A nanobody against HndA, change by change

The target was the NADP-reducing hydrogenase subunit HndA from Anaerohalosphaera lusitana, possibly a single domain of it: MFRRKKKLEITICMGSSCFSRGSRDSLEVLQKYLEEEGLEEKVDLRGALCMGNCKKGPNMVVSDEEYENVTPGTVVDIVKHHLERK

The starting binder was a 125-residue nanobody (VHH): QVQLVESGGGSVQAGGSLRLSCAASGSTDSIESMGWFRQAPGKEREGVAALDKDYGKTYYADSVKGRFTVSLDNAKNTVYLQMNSLKPEDTALYYCAALDMHKGPSGGYRFEHYWGQGTQVTVSA

The predicted pose of the binder on its target:
């Protein structure tokens, strides 16, 4: 059994500007989705203080793909898309 | 329960260098990211530089790229900001920040921001 390096890597920008633009709300929605669908073991969720693009935030990175203006209404669809790839 | 103490601020002429330090103490095991923000009079606080402790990724504001370097000493829980080629526009109160991320008793993640008291950097022409 591998060391679980195959988990989907998600980084959410938690910088001051991203936080005020709704990253907290998006994170709560994502967390609930992962919990309800039993997907917590398939995801490695991380936070970052500054991702260098806060003006276009809230930002999120999934498997090296950067997403801008992530909202509670889009965050689950973005992650679900990646979980269904390949 | 994380305390952040900044040091290294001061006055310098344009073109000079300063190195800021920020030591983290307390319950530091769940710190996910550390970095630097700054606030000039009459402006909003802005991110300057940050790094992710586990992956070593660094992030920089466009205005400081190539001039500032953020680094971390994991053994000391201390983040540094090396500031070179300083400009009067860099004058600000510089804050150390830490992002604490840990799993709560009920299984959800909890996020907390910690801030230092700030250290003044003044760059004169």
């Amino acid at each position: 059994m591998f060391r679980r390096k195959k988990k989907l890597e998600i980084t959410i920008c938690m910088g001051s500007s991203c936080f005020s633009r709704g990253s907290r709300d998006s994170l709560e929605v994502l967390q609930k989705y992962l919990e309800e669908e039993g997907l917590e073991e398939k995801v490695d969720l991380r936070g970052a203080l500054c991702m260098g693009n806060c003006k276009k935030g809230p930002n999120m990175v999934v498997s090296d793909e950067e997403y801008e203006n992530v909202t509670p209404g889009t965050v689950v669809d973005i992650v679900k898309h990646h979980l269904e790839r390949k | 329960q994380v305390q952040l103490v900044e040091s290294g601020g001061g006055s310098v002429q344009a073109g000079g260098s300063l190195r800021l330090s920020c030591a983290a103490s307390g319950s530091t095991d769940s710190i996910e990211s550390m970095g630097w923000f700054r606030q000039a009079p009459g402006k909003e606080r802005e991110g300057v530089a940050a790094l992710d402790k586990d992956y070593g990724k660094t992030y920089y504001a466009d205005s400081v790229k190539g001039r500032f370097t953020v680094s971390l000493d994991n053994a000391k829980n201390t983040v540094y900001l090396q500031m070179n080629s300083l400009k009067p526009e860099d004058t600000a109160l510089y804050y150390c920040a830490a992002l604490d991320m840990h799993k709560g008793p009920s299984g959800g993640y909890r996020f907390e921001h910690y801030w230092g008291q700030g250290t003044q950097v003044t760059v004169s022409a």

The site took in the target's strand from D44 to C50, the neighbouring stretch around M14, and a helix carrying L27 and Q31. The binder's CDR3 covered the largely nonpolar middle, with L99 over target M14, G47, A48 and L49. CDR1 lay along the strand, while CDR2 reached target R46 at one end and M51 at the other. Residues are numbered sequentially along each chain, with no antibody scheme.

Nothing was tested at the bench, so all structures and binding effects here are a model's predictions.

1. The first design combined Y55D in CDR2 with A97Y at the base of CDR3, and was predicted to weaken binding. Y55 had lain against target R46 and hydrogen-bonded to both it and D44, while A97 only grazed target L49. The new complex could not be modelled reliably. An aspartate might be repelled by D44, and a tyrosine might be too large for position 97, but the effects could not be separated. The starting design remained the running best.

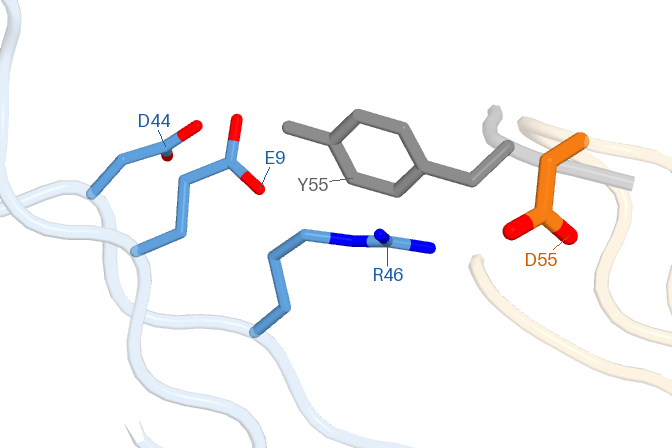
Y55D near target E9, D44 and R46, with the old side chain in gray, the new one in orange and target residues in blue. Here and below, any dashes link polar atoms that lie close in one sampled model; some don't hold up in repeat predictions, and the text doesn't count them.

2. With S33A in CDR1, Y59I in CDR2 and A97Y, computed binding went down. S33 had touched target L49 and hydrogen-bonded to its backbone, and Y59 had rested on target C50 and M51. No dependable arrangement emerged for the replacements. Losing a hydroxyl and an aromatic ring could have loosened this end of the interface, although A97Y, shared with design 1, was also a suspect. None was kept.

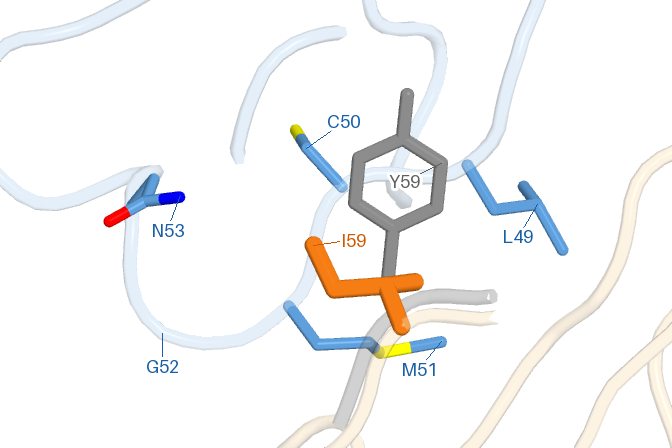
Y59I, with target L49, C50, M51, G52 and N53.

3. K57H in CDR2 and S106K in CDR3 left predicted binding about where it was. Neither lysine nor histidine at 57 made a lasting contact, and both serine and lysine at 106 only brushed target E35, so the added positive charge found no salt bridge. A backbone hydrogen bond appeared between binder Y109 and target Q31, with no evident benefit. Both positions seemed peripheral, and the running best stayed as it was.

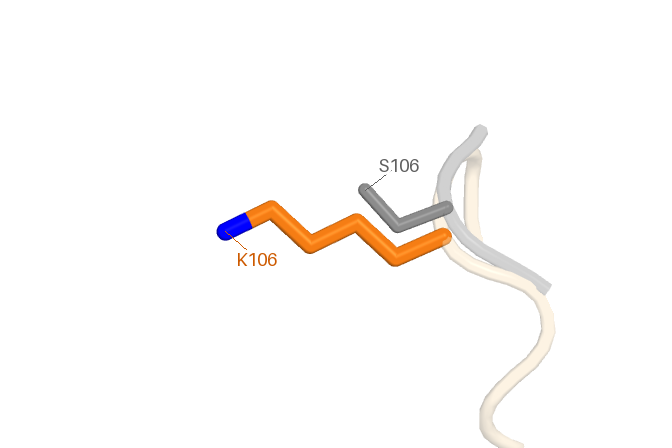
S106K, with no target residue near enough to be drawn.

4. A design carrying Y59L together with L99Y and G107R in CDR3 was a poorer predicted binder. Y59 had covered target C50 and M51, L99 had occupied the central patch, and G107 had passed lightly by target Q31, E35 and E40. The model could not place the altered binder with confidence. L99 faced a glycine and an alanine, where a side chain comes close to the target backbone, so tyrosine may have lacked room. Either other change could also have contributed, and all were dropped.

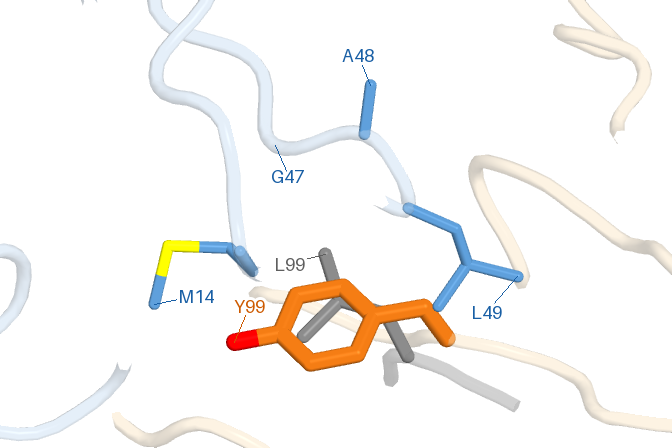
L99Y, with target M14, G47, A48 and L49.

5. Y59G, combined with G108A and F111K in CDR3, was predicted to weaken binding. G108 had made only glancing contact with target Q31 and E35, but Y59 had covered C50 and M51, and F111 had sat against target M14 and L27. The resulting pose was too uncertain to read. Removing both rings and bringing a charge to a greasy surface was a plausible cause, though no single change could be blamed. The starting design still stood.

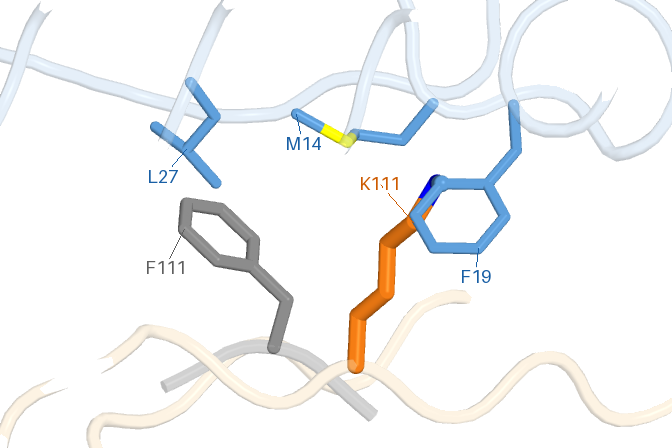
F111K, with target M14, F19 and L27.

6. When Y59R was paired with M101W in CDR3, computed binding went up. M101 had touched only target R46, whereas the tryptophan spread across M14, L27, L45, R46 and G47 and hydrogen-bonded to the L45 backbone. An indole offers both a broad nonpolar face and an NH donor, which would suit a hydrophobic patch beside a strand. R59 gave up the contact with target C50, kept M51 and bonded to the L49 backbone. Elsewhere, binder Y55 met target E9, A97 settled against L49, and Y109 made a backbone hydrogen bond to Q31. The credit could not be divided from this design alone, and both changes entered the new running best.

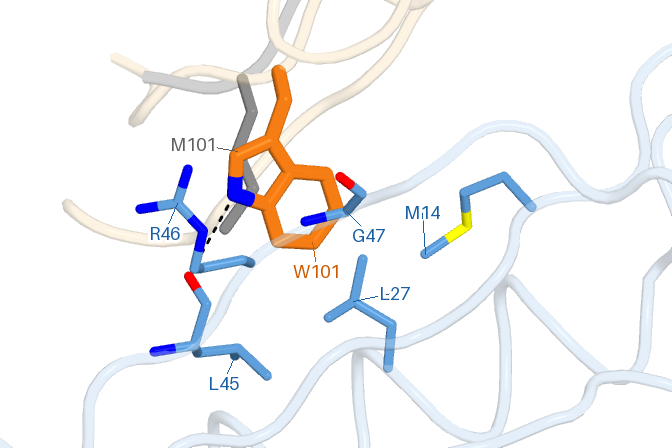
M101W, with target M14, L27, L45, R46 and G47.

7. R59P with A97Y sent computed binding sharply down. The arginine's hydrogen bond to target L49 and its contact with M51 were at stake, as was the fit of A97 against L49, and no trustworthy pose was found. Proline can distort a strand such as the one carrying position 59. A97Y had now appeared in three poorer designs, which hinted at crowding, though it was never tried alone. Both changes were discarded.

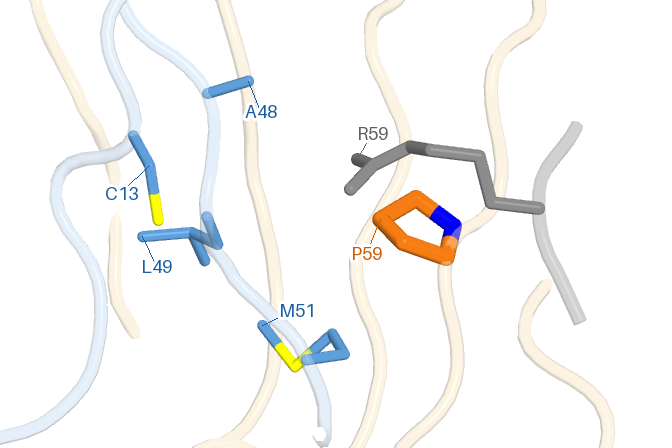
R59P, with target C13, A48, L49 and M51.

8. G108W on its own was predicted to strengthen binding greatly. The glycine had scarcely reached target Q31, while the tryptophan lay along the helix against Q31, K32 and E35. These residues are polar, but their methylene groups offer a surface that a flat ring can cover, which probably explained the gain. Binder Y109 lost its packing against Q31, evidently an affordable cost. This became the running best.

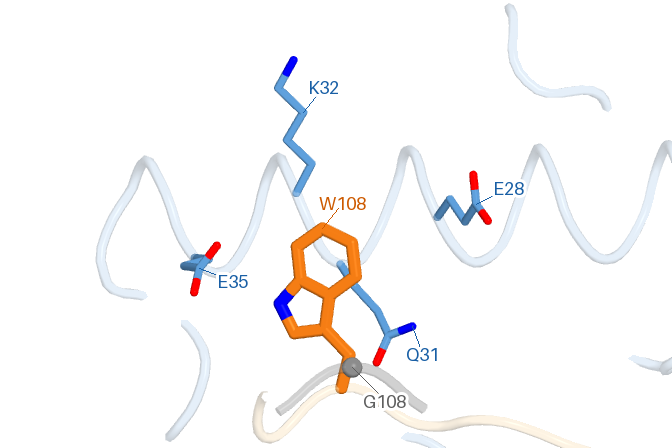
G108W, with target E28, Q31, K32 and E35.

9. The single change L99R made a much poorer predicted binder. Leucine had fitted against target M14, G47, A48 and L49, and with arginine the model no longer settled on a credible complex. That patch has no acidic side chain to compensate a buried positive charge. Together with L99Y in design 4, this suggested a place for a compact hydrophobic residue. L99 was retained.

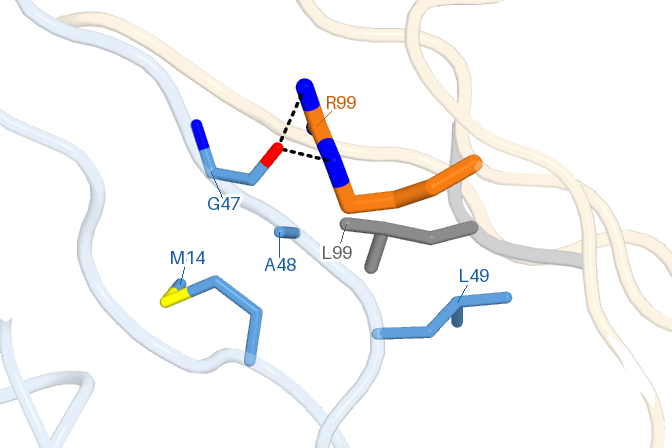
L99R, with target M14, G47, A48 and L49.

10. A50G and R59I, both in CDR2, were predicted to weaken binding markedly. Removing the methyl group of binder A50 left little contact there with target M51. I59 did touch M51, but could not replace the arginine's hydrogen bond to L49. Further away, binder D54 lost its packing and salt bridge with target R46, and W101 lost its bond to L45. New contacts from binder F37 to M51 and from the F111 backbone to target R24 did not compensate. The binder may have shifted along the strand, and neither change was kept.

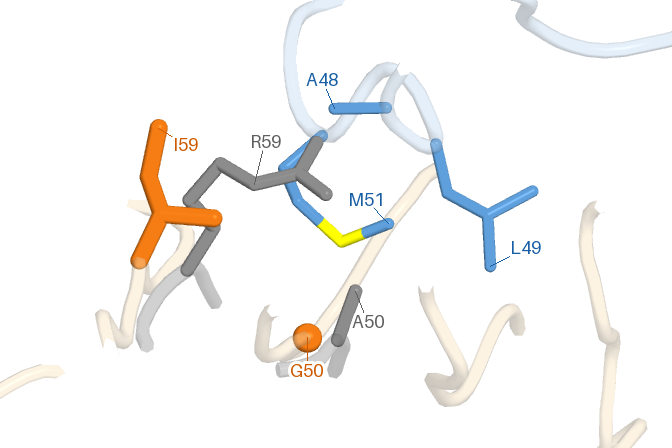
R59I and A50G, with target A48, L49 and M51.

11. With W101F alone, computed binding fell. Phenylalanine still covered target M14, L45, R46 and G47, but it did not reach L27 and had no donor for the L45 backbone. Binder D54 also packed less against R46, while F111 gained contact with target S23 and a backbone hydrogen bond to R24. An aromatic ring was apparently not enough, and the indole's reach and NH both seemed useful. W101 stayed.

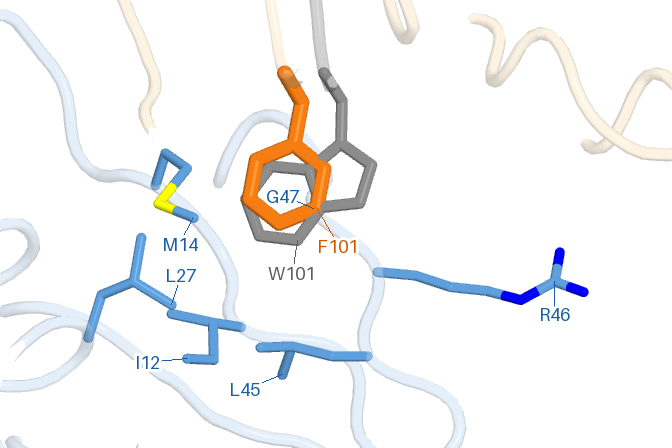
W101F, with target I12, M14, L27, L45, R46 and G47.

12. R59W gave a poorer predicted binder. The tryptophan lay against target C50 and M51, much as the original tyrosine had, and the hydrogen bond to the L49 backbone disappeared. Binder W108 gained a bond to target E35, but that did not offset the change. A long, flexible, polar side chain may suit this edge of the site better than a ring does. Design 8 remained the running best.

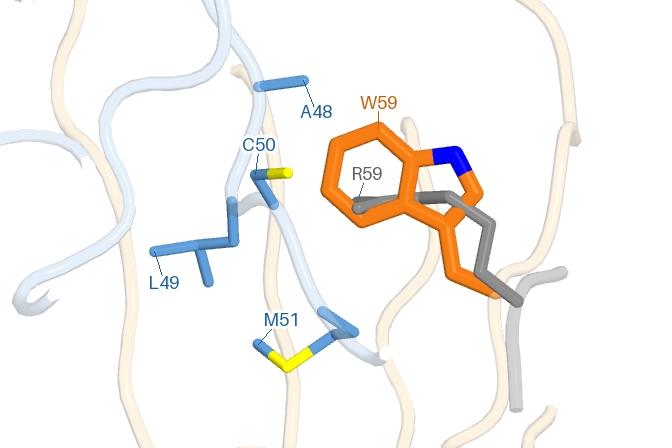
R59W, with target A48, L49, C50 and M51.

13. E32L and S33W in CDR1, together with F111Y, were predicted to strengthen binding. Binder E32, which by now formed a salt bridge with target R46, gave way to a leucine resting against that same side chain. W33 kept the serine's contacts with target A48 and L49, but bonded to the backbone of G47 instead of L49. Y111 touched target M14, R24 and L27, just as phenylalanine had. Binder W108 gained a hydrogen bond to E35, while D54 lost packing against R46 and R59 lost its bond to L49, so that bond was evidently dispensable here. Larger nonpolar side chains along the strand may have helped, but no change was isolated. All three were carried into the running best.

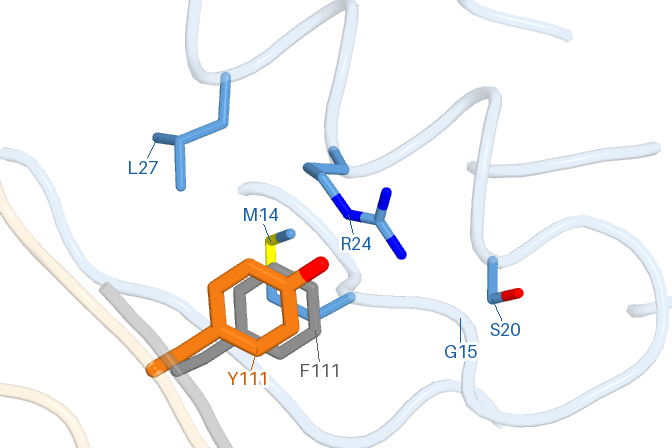
F111Y, with target M14, G15, S20, R24 and L27.

14. A97P brought a large drop in computed binding. Proline pressed against target L49, which the alanine only skimmed in the running best. However, binder L32 lost target R46, W33 lost its bond to G47, and W101 came away from M14. New polar links formed from binder Y55 to target D44, R59 to E66 and Y111 to R24, without making up the loss. Proline probably disturbed the backbone leading into CDR3 and, through it, the seating of the binder. A97 was kept.

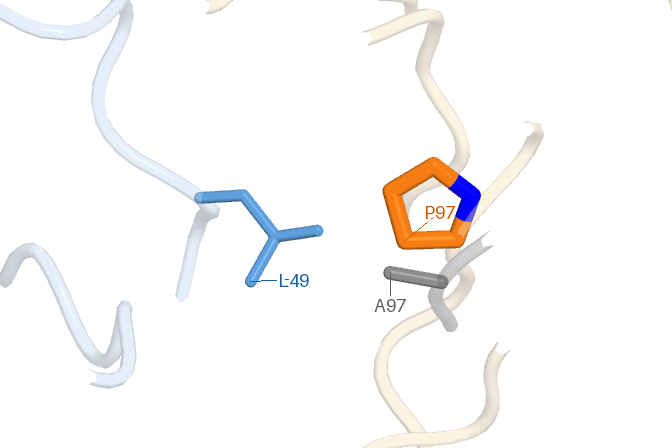
A97P, with target L49.

15. The CDR3 pair W101Y and H113M was predicted to weaken binding severely. Tyrosine withdrew from the patch that tryptophan had filled, lost the L45 hydrogen bond and merely grazed target Q31. H113 had bonded to the target M14 backbone and touched M14 and S16, whereas methionine made only packing contacts with M14 and L49. Binder Y109 also lost touch with L45. Giving up both backbone anchors was a likely cause, though their shares were unknown. The running best was unchanged.

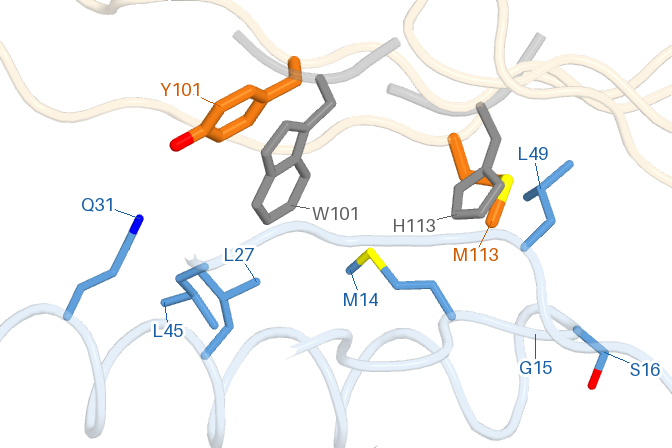
W101Y and H113M, with target M14, G15, S16, L27, Q31, L45 and L49.

16. W108H made little difference to computed binding. The tryptophan had covered target E28, Q31, K32 and E35, while histidine kept only the packing against Q31 and the hydrogen bond to E35. This qualified the lesson of design 8, since a smaller ring able to donate a hydrogen bond seemed sufficient. With no clear gain, W108 stayed in the running best.

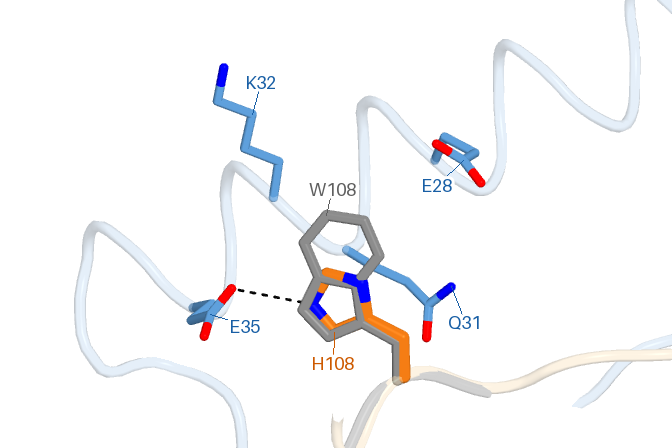
W108H, with target E28, Q31, K32 and E35.

17. Combining W101F with W108R produced a far poorer predicted binder. It removed both the indole anchored at target L45 and the one lying on the helix at Q31 and E35, and no reliable pose remained. W101F had already been unfavorable alone. Arginine may have added to the damage despite the nearby glutamates, but it was not tried separately. Neither change was adopted.

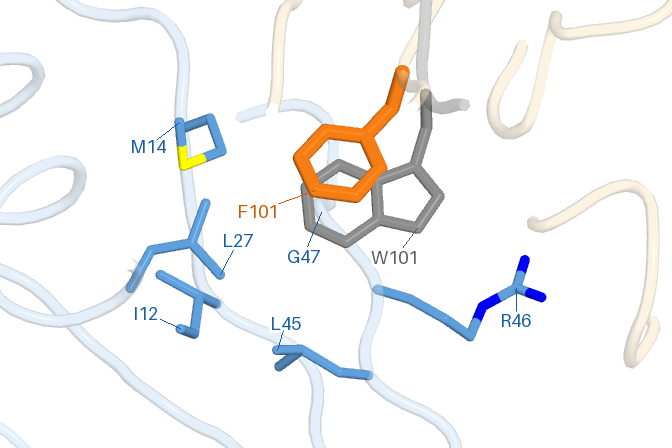
W101F, with target I12, M14, L27, L45, R46 and G47.

The best overall was design 13, which carried E32L, S33W, Y59R, M101W, G108W and F111Y. It was a far better predicted binder than the start, and its interface was modelled with confidence.

Its sequence was: QVQLVESGGGSVQAGGSLRLSCAASGSTDSILWMGWFRQAPGKEREGVAALDKDYGKTRYADSVKGRFTVSLDNAKNTVYLQMNSLKPEDTALYYCAALDWHKGPSGWYRYEHYWGQGTQVTVSA

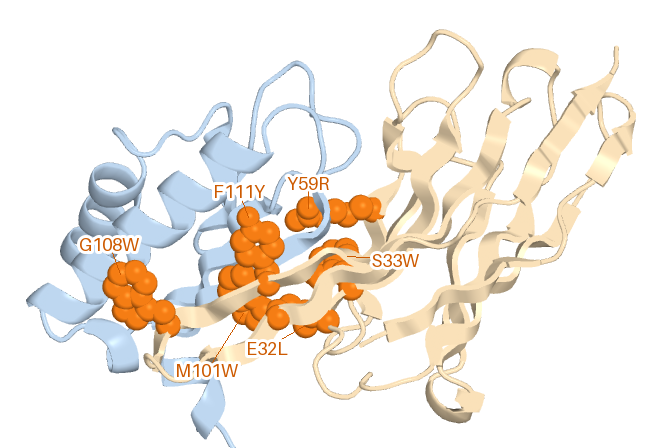
The whole final complex, with the target in pale blue, the binder in pale orange and the side chains that differ from the start as orange spheres.

For this target, the predictions favored a hydrophobic CDR3 core supported by hydrogen bonds to the target backbone. Binder position 99 was best served by leucine over target M14 and G47 to L49, and position 101 by tryptophan, reaching L27 and bonding to L45. Position 108 called for a ring with a hydrogen-bond donor, tryptophan or histidine, against target Q31 and E35. An aromatic at 111 and the H113 bond to target M14 completed this core, although neither was tested alone.

Along the strand, the favored design had binder L32 and D54 at target R46, W33 over A48 and L49, and arginine at 59 beside M51. The predictions argued against a charge at 99, a smaller aromatic at 101, tryptophan at 59 and proline at 97. With less certainty, because other changes accompanied them, they also disfavored tyrosine at 97 or 99 and lysine at 111.